Side-chain replacements in a minibinder against a TNase-like protein

The starting design was a 67-residue helical minibinder, and its target was a TNase-like domain-containing protein from Alphaproteobacteria. All structures here were predicted, and every change in binding was computed from them rather than measured.

Target sequence: MPAIAAKPRCSAIDGDTLRCGRERIRLIGIDAPEMPGHCRPGRLCAVGDPFASRDSLANALFAPIVIERVGRDRYGRTLAFVSAGGEDLSCVQLRRGQARYRPDWDVGNRVGRCQGR

Starting design: SWFLSEEDVNKAGALYDKGDMKGLDAFIDSLSKEDLEKAARQFTLVAKMGSISAADIARRVKKKLAQ

The two are predicted to dock like this:
């Protein structure tokens, strides 16, 4: 069995972050609702239910996952495009209204072309 | 591909984290123009998502591209 093809086991921490073993993966191009008390005054934070947003992401993880790692932030999270069952998870969250699009966190409009109302 | 290989990204980051700026600049100098363009794009994105080291690496890459 080729080990390279093994699917990572991941869970949703919140609506834009996965934990895969010891690796935290931050989805590129979106910003999910913050838990109570985590949105600083004066910051424009995504509106919505953070628990619903997390559950939406968690439900998408029942399909095979592919991770395209791009870099790391200052908190040690891996910045990545992640798909499940052939669907980009940032796009899933946008389509379901569970995250806000961040054009300054996108490249090649990969996430932005999923933006819909 | 729009991005450098994971190996090359990790190498640049590791050199930066060690403070080996001579090594980092030598690595950047070794990249093809195509890879420099990928690096500039990639490290700029990563910097915007909250990486201070990526901001500095992107600046160095862009300086090399300007030559």
């Amino acid at each position: 069995m080729p080990a390279i093809a093994a699917k990572p086991r991941c869970s949703a921490i919140d609506g834009d972050t996965l934990r895969c073993g010891r690796e935290r993966i931050r989805l590129i191009g979106i910003d999910a609702p913050e838990m109570p008390g985590h949105c600083r005054p004066g910051r424009l934070c995504a509106v919505g239910d953070p628990f619903a947003s997390r559950d939406s992401l968690a439900n998408a993880l029942f399909a095979p996952i592919v991770i395209e790692r791009v870099g790391r932030d200052r908190y040690g999270r891996t910045l990545a495009f992640v798909s499940a069952g052939g669907e980009d998870l940032s796009c899933v969250q946008l389509r379901r209204g569970q995250a806000r699009y961040r054009p300054d966190w996108d490249v090649g409009n990969r996430v932005g072309r999923c933006q819909g109302r | 591909s729009w991005f450098l290989s994971e190996e090359d990204v990790n190498k640049a980051g590791a050199l930066y984290d060690k403070g080996d700026m001579k090594g980092l600049d030598a690595f950047i100098d070794s990249l093809s123009k195509e890879d420099l363009e990928k690096a500039a794009r990639q490290f700029t994105l990563v910097a915007k998502m909250g990486s201070i080291s990526a901001a500095d690496i992107a600046r160095r890459v862009k300086k090399k591209l300007a030559q």

The binder lay with helix 3 across a surface of target strands and loops. Its L45 rested against target I28, W105, D106 and V107, and its M49 against target R26, I28, L79 and W105. Binder V46 covered target V70 and L79, while binder Q42 leaned on V70 and hydrogen-bonded to its backbone. In the binder's N-terminal loop, F3 met target E68, V70, F81 and V107, the last of which also touched binder W2 and R41.

Replacing K48 and S51 together, as K48I and S51E, gave a poorer predicted binder than the start. Binder K48, in helix 3, had hydrogen-bonded through its backbone to target W105, and loop residue S51 had only grazed target R72, D73 and R74. The variant could not be placed reliably, so its contacts were unknown. Isoleucine can in principle make the same backbone bond, and the old contacts did not show which replacement was responsible. The start remained the working design.

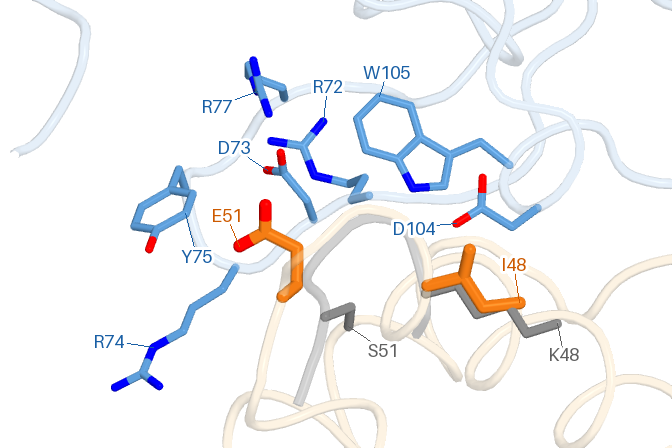
Binder replacements K48I and S51E near target R72, D73, R74 and W105, with old side chains in gray, new ones in orange and target residues in blue. These views use one predicted model apiece and draw its polar contacts as dashes; the text goes by what most predictions agree on, which may be fewer bonds.

With G13F, in helix 1, the modelled interaction became much stronger. Glycine had made no lasting contact, whereas the phenylalanine lay against target R72. An aromatic ring offers a broad face to arginine's flat guanidinium group and aliphatic stem, which probably accounted for the gain. Removing a flexible glycine may also have steadied the helix. This became the working design.

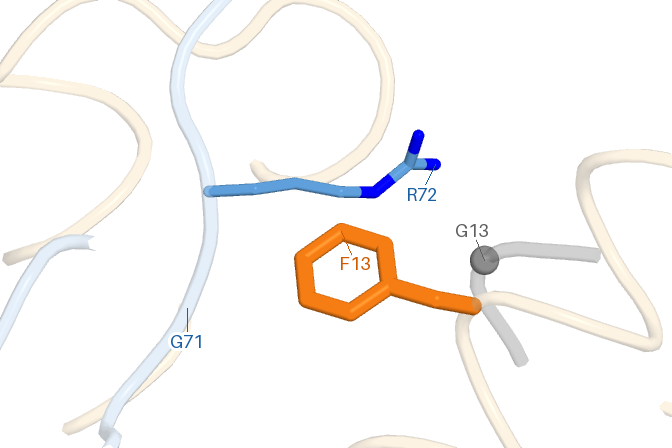
G13F on the binder, beside target G71 and R72.

The helix 4 pair I52D and S53A was predicted to improve binding. Binder position 52 had no persistent contact before or after, and alanine gave up the serine's faint touch on target R72. Binder R41 also came away from target V107, so the contacts did not explain the gain. One possibility lay within the binder, since aspartate often suits the start of a helix and alanine favors helical structure. Both replacements were carried forward.

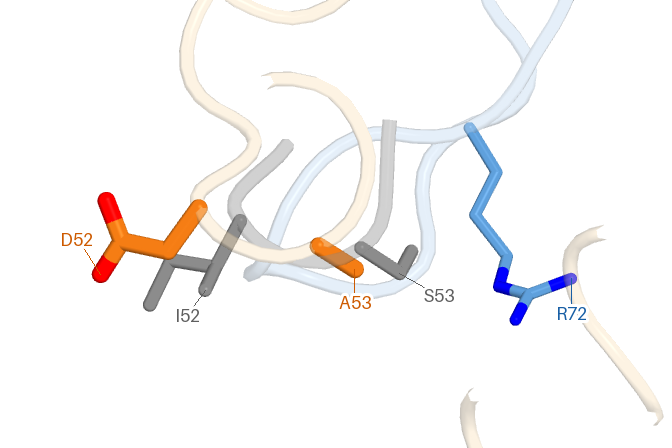
The binder's I52D and S53A, shown with target R72.

D17Q with G50W made the modelled interaction much weaker. In the working design, D17 in helix 1 formed a salt bridge with target R72, and loop residue G50 shared a backbone-to-backbone hydrogen bond with target R74. No dependable pose emerged for the variant. Glutamine removed the charge needed for the bridge, and tryptophan may have crowded or reshaped a loop that ran close to the target. Either could have caused the loss, and neither was kept.

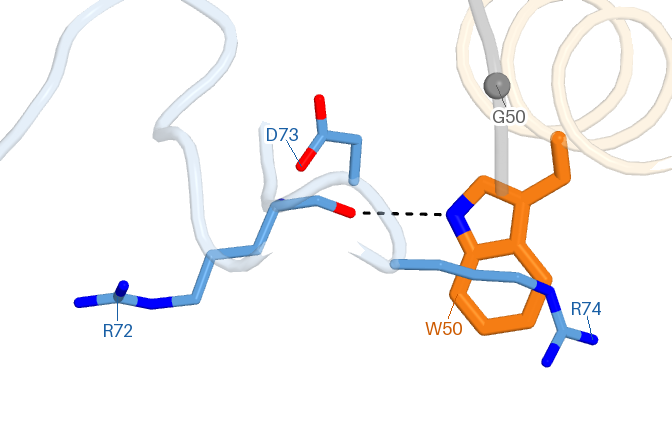
G50W in the binder loop next to target R72, D73 and R74.

A design carrying F3Y and F13Y was a far poorer predicted binder. Binder F3 had nestled among target V70, F81 and V107, and binder F13 had covered target R72. Each ring gained only a hydroxyl, yet the binder's position became uncertain. Burying a polar group among the nonpolar neighbors of position 3 could be costly, although the effect could not be separated from that at position 13. Both phenylalanines stayed.

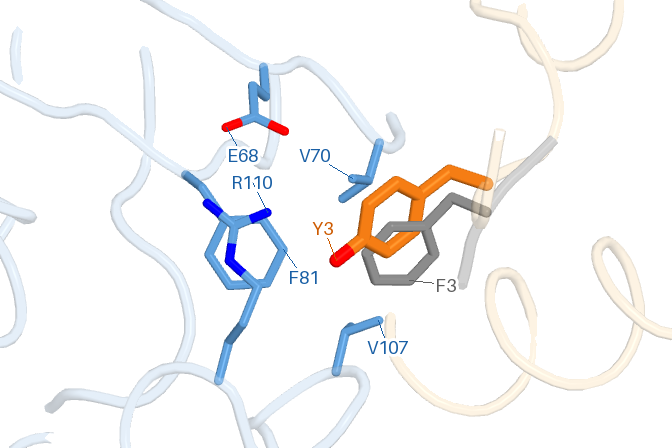
Binder F3Y among target E68, V70, F81, V107 and R110.

Combining D17Q with Q42I was predicted to impair binding severely. The model found no convincing arrangement for this complex. Binder position 17 again lacked the charge that had paired with target R72, and isoleucine at binder position 42 had no amide to bond with the backbone of target V70. Losing two polar links was a plausible cause, but D17Q was never tried alone and its share remained open. The working design was unchanged.

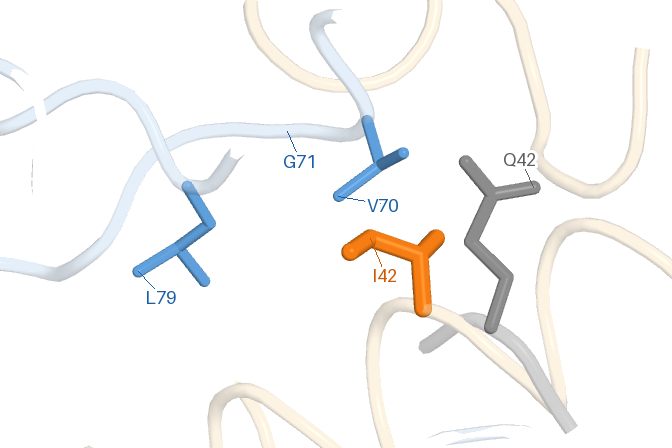
Q42I on the binder, with target V70, G71 and L79.

W2M and V9L together strengthened the modelled interaction. In helix 1, valine had only just reached target V70 and G71, and the longer leucine settled against both. In the N-terminal loop, methionine kept the tryptophan's contact with target V107 but not with G108. Binder R41 returned to target V107, while binder K48 lost a contact with target D104. Leucine's extra reach seemed a likely contributor, though this design could not divide the credit. Both replacements entered the working design.

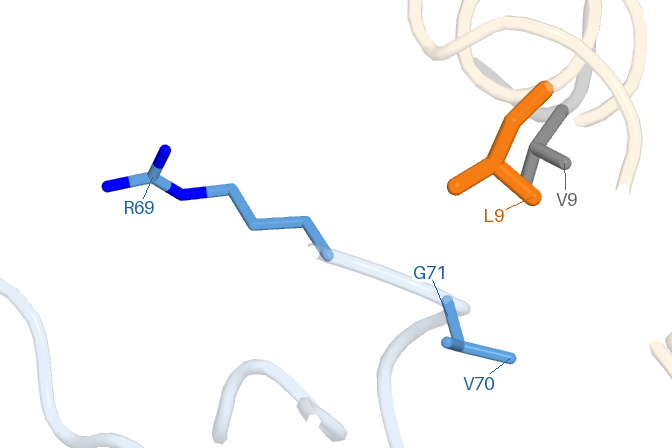
The binder replacement V9L alongside target R69, V70 and G71.

The single replacement F3M produced a much poorer predicted binder. Methionine touched the same target residues as the ring had, V70, F81 and V107, but contacts shifted elsewhere. Binder M2 and R41 left target V107, and binder L45 left target I28. Binder S51 gained a hydrogen bond to the backbone of target R72 and a contact with D73, which evidently did not compensate. The rigid phenyl ring may have seated the binder in a way that a flexible nonpolar chain could not. F3 was retained.

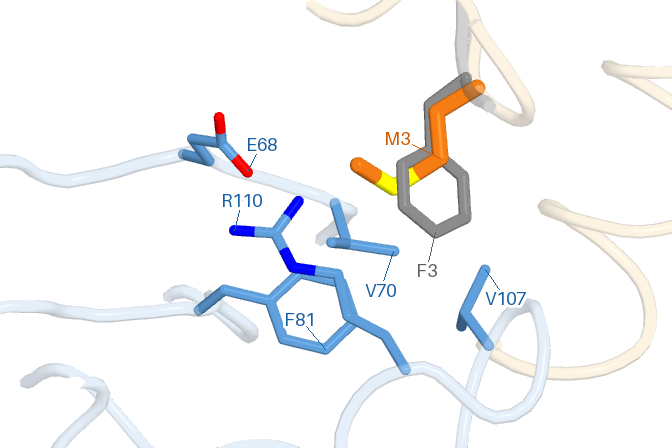
Binder F3M, surrounded by target E68, V70, F81, V107 and R110.

When F3K was paired with S51D, the modelled interaction weakened sharply. The variant had no trustworthy pose. Lysine would have brought a charge to the patch formed by target V70, F81 and V107, where the phenyl ring had been. Aspartate added another charge where binder S51 had skimmed target R72, D73 and R74. Losing the ring was a reasonable suspect given F3M, but S51D could also have contributed. The design was set aside.

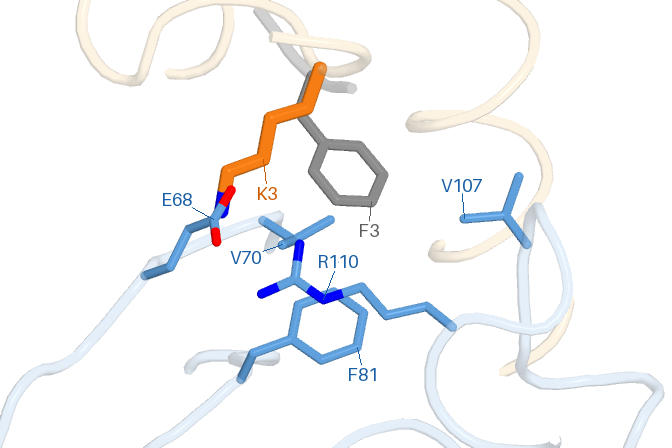
Binder F3K near target V70, F81 and V107, with the variant laid onto the earlier design's pose.

S1R and Q42Y were predicted to impair binding greatly. Binder S1 had sat at the fringe of the interface, just within reach of target E68, while binder Q42 had both touched target V70 and bonded to its backbone. The new contacts could not be established. Tyrosine is bulkier than glutamine and holds its polar group farther out, so it may have been unable to reproduce that fit. The arginine's effect was unresolved, and neither replacement was adopted.

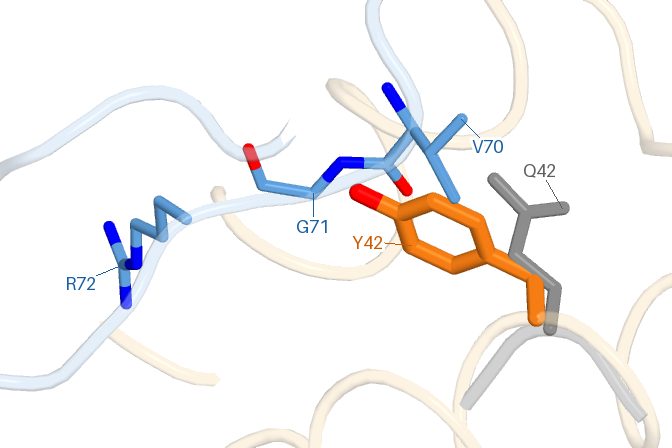
Binder Q42Y by target V70, G71 and R72, superimposed on the earlier design's pose.

The design with F13E and L45V showed a far weaker modelled interaction. Glutamate stayed against target R72 and formed a salt bridge with it. In helix 3, valine kept target W105 and D106 and touched V107, but no longer reached I28 as leucine had. Binder M2 and R41 both lost target V107. The added salt bridge apparently could not offset the missing ring, the shorter side chain at position 45, or both. The working design kept F13 and L45.

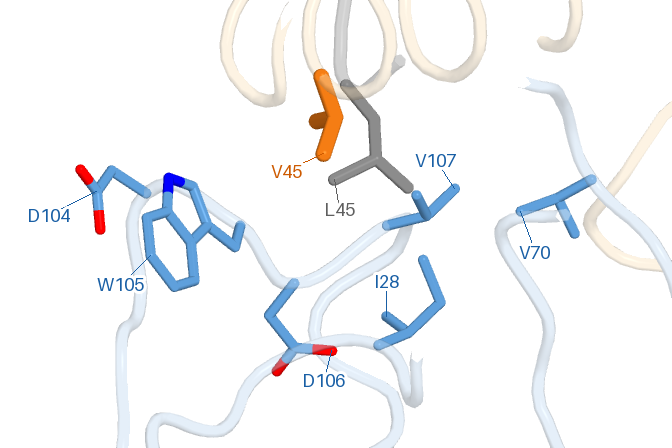
L45V on the binder, facing target I28, W105, D106 and V107.

Introducing F3D and R41D gave a much poorer predicted binder. Both original side chains had rested on target V107, with F3 also covering target V70 and F81. The model could not settle on a placement for the variant. Aspartate is short and charged, so it probably supplied neither the ring's nonpolar surface nor the reach of arginine from helix 3. Both replacements were dropped.

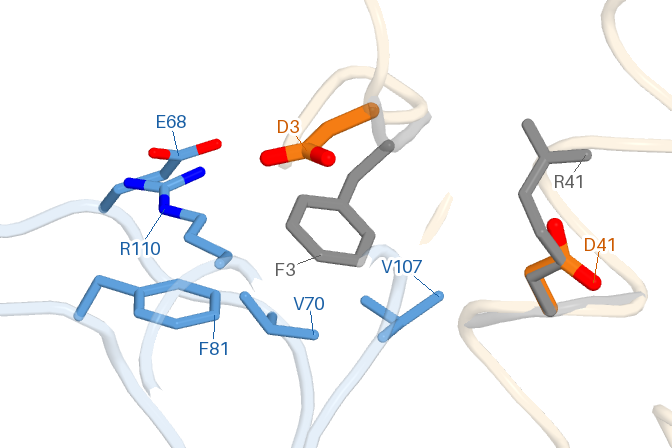
Binder F3D and R41D overlaid on the earlier design's pose, near target V70, F81 and V107.

F3Y combined with L45G weakened the modelled interaction by a wide margin. Tyrosine held the contacts with target V70, F81 and V107 and added a hydrogen bond to the V107 backbone. Glycine, however, gave up leucine's contacts with target I28, W105 and D106 and merely brushed V107. Binder M2 and R41 also parted from V107, and binder Q42 no longer leaned on target V70. A gap beneath helix 3 was a likely cause, though a cost from tyrosine could not be excluded. Neither was carried forward.

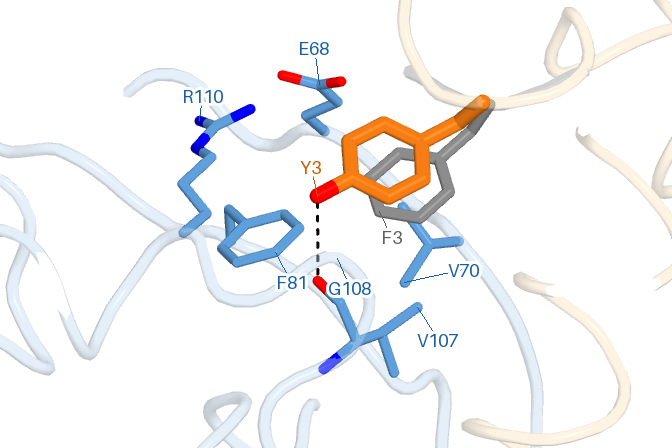
F3Y in the binder, drawn with target V70, F81, V107 and G108.

Together, Q42W and M49E were predicted to impair binding heavily. No reliable complex was obtained. Tryptophan put a large ring where glutamine had bonded to the backbone of target V70. Glutamate put a charge where methionine had fitted among target R26, I28, L79 and W105. Despite the arginine, that site was largely nonpolar and may have suited a carboxylate poorly. The two effects were not separable, and the working design stood.

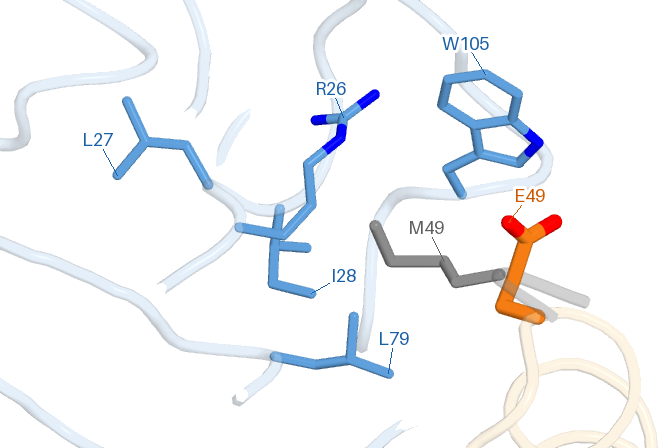
The binder's M49E amid target R26, I28, L79 and W105.

L9I alone yielded a poorer predicted binder. Leucine had lain against target V70 and G71, whereas isoleucine scarcely met them, much like the original valine. Leucine and isoleucine are the same size, so shape was the probable difference: isoleucine and valine both branch next to the backbone, while leucine carries its bulk farther out. L9 was kept.

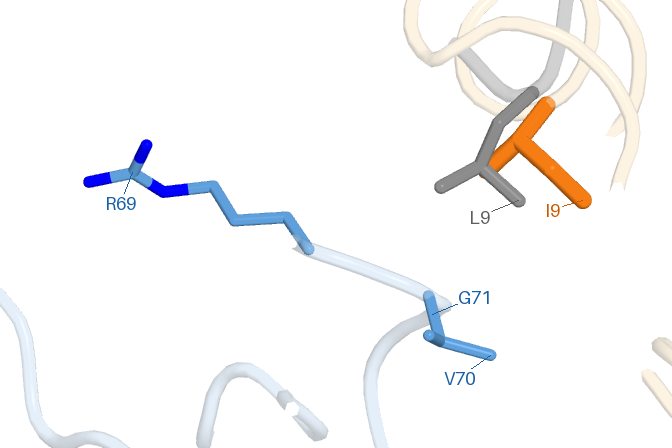
Binder L9I opposite target R69, V70 and G71.

With K48L and M49G, the modelled interaction was much weaker. The variant's placement was too uncertain to assign contacts. Leucine could in principle have preserved the backbone bond from binder position 48 to target W105. Glycine, however, removed the whole side chain that had spanned target R26, I28, L79 and W105, and may have loosened the end of helix 3. That made M49G the likelier cause, although it was not isolated. Neither replacement was retained.

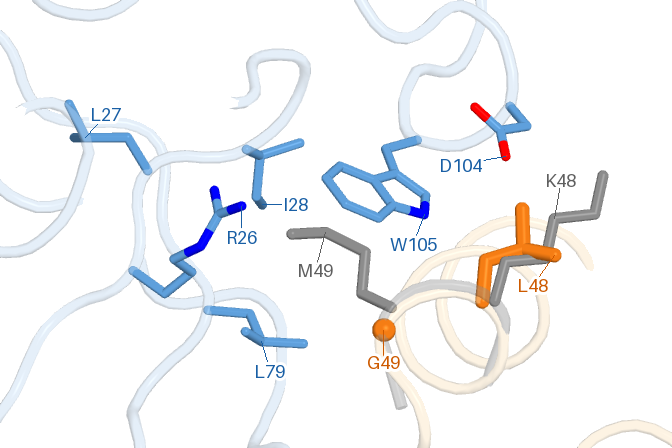
Binder K48L and M49G placed on the earlier design's pose, with target R26, I28, L79, D104 and W105.

The best design overall carried W2M, V9L, G13F, I52D and S53A. It was a far better predicted binder than the start, and its interface was modelled with confidence.

Final design: SMFLSEEDLNKAFALYDKGDMKGLDAFIDSLSKEDLEKAARQFTLVAKMGSDAAADIARRVKKKLAQ

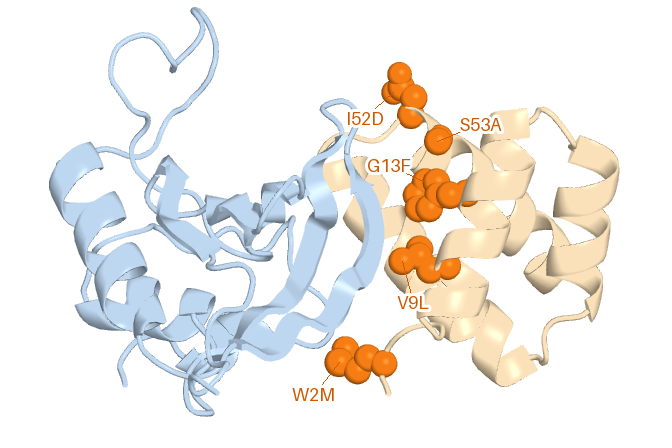
The whole final complex, with the target in pale blue, the binder in pale orange and the side chains that differ from the start as orange spheres.

The predictions favored a nonpolar center on binder helix 3, with L45 reaching target I28 and W105, V46 covering target V70 and L79, and M49 lying among target R26, I28, L79 and W105. Beside it, they favored phenylalanine at binder position 3 against target V70, F81 and V107, leucine at position 9 against target V70 and G71, and phenylalanine at position 13 against target R72. These three preferences had the clearest support, each from a single replacement. The best design also held polar links from binder D17 to target R72, from binder Q42 to the backbone of target V70, and from the binder backbone at K48 and G50 to target W105 and R74, respectively.

The predictions disfavored flexible methionine at binder position 3 and branching near the backbone at position 9. Less certainly, because the replacements came in pairs, they argued against charge at positions 3 and 49, tyrosine at 3, smaller side chains at 45 and 49, bulky rings at 42 and 50, acidic residues at 51, and loss of the D17 charge or the Q42 amide. An extra salt bridge or hydrogen bond did not rescue predicted binding in the designs that gave up close nonpolar contact around target I28 and V107.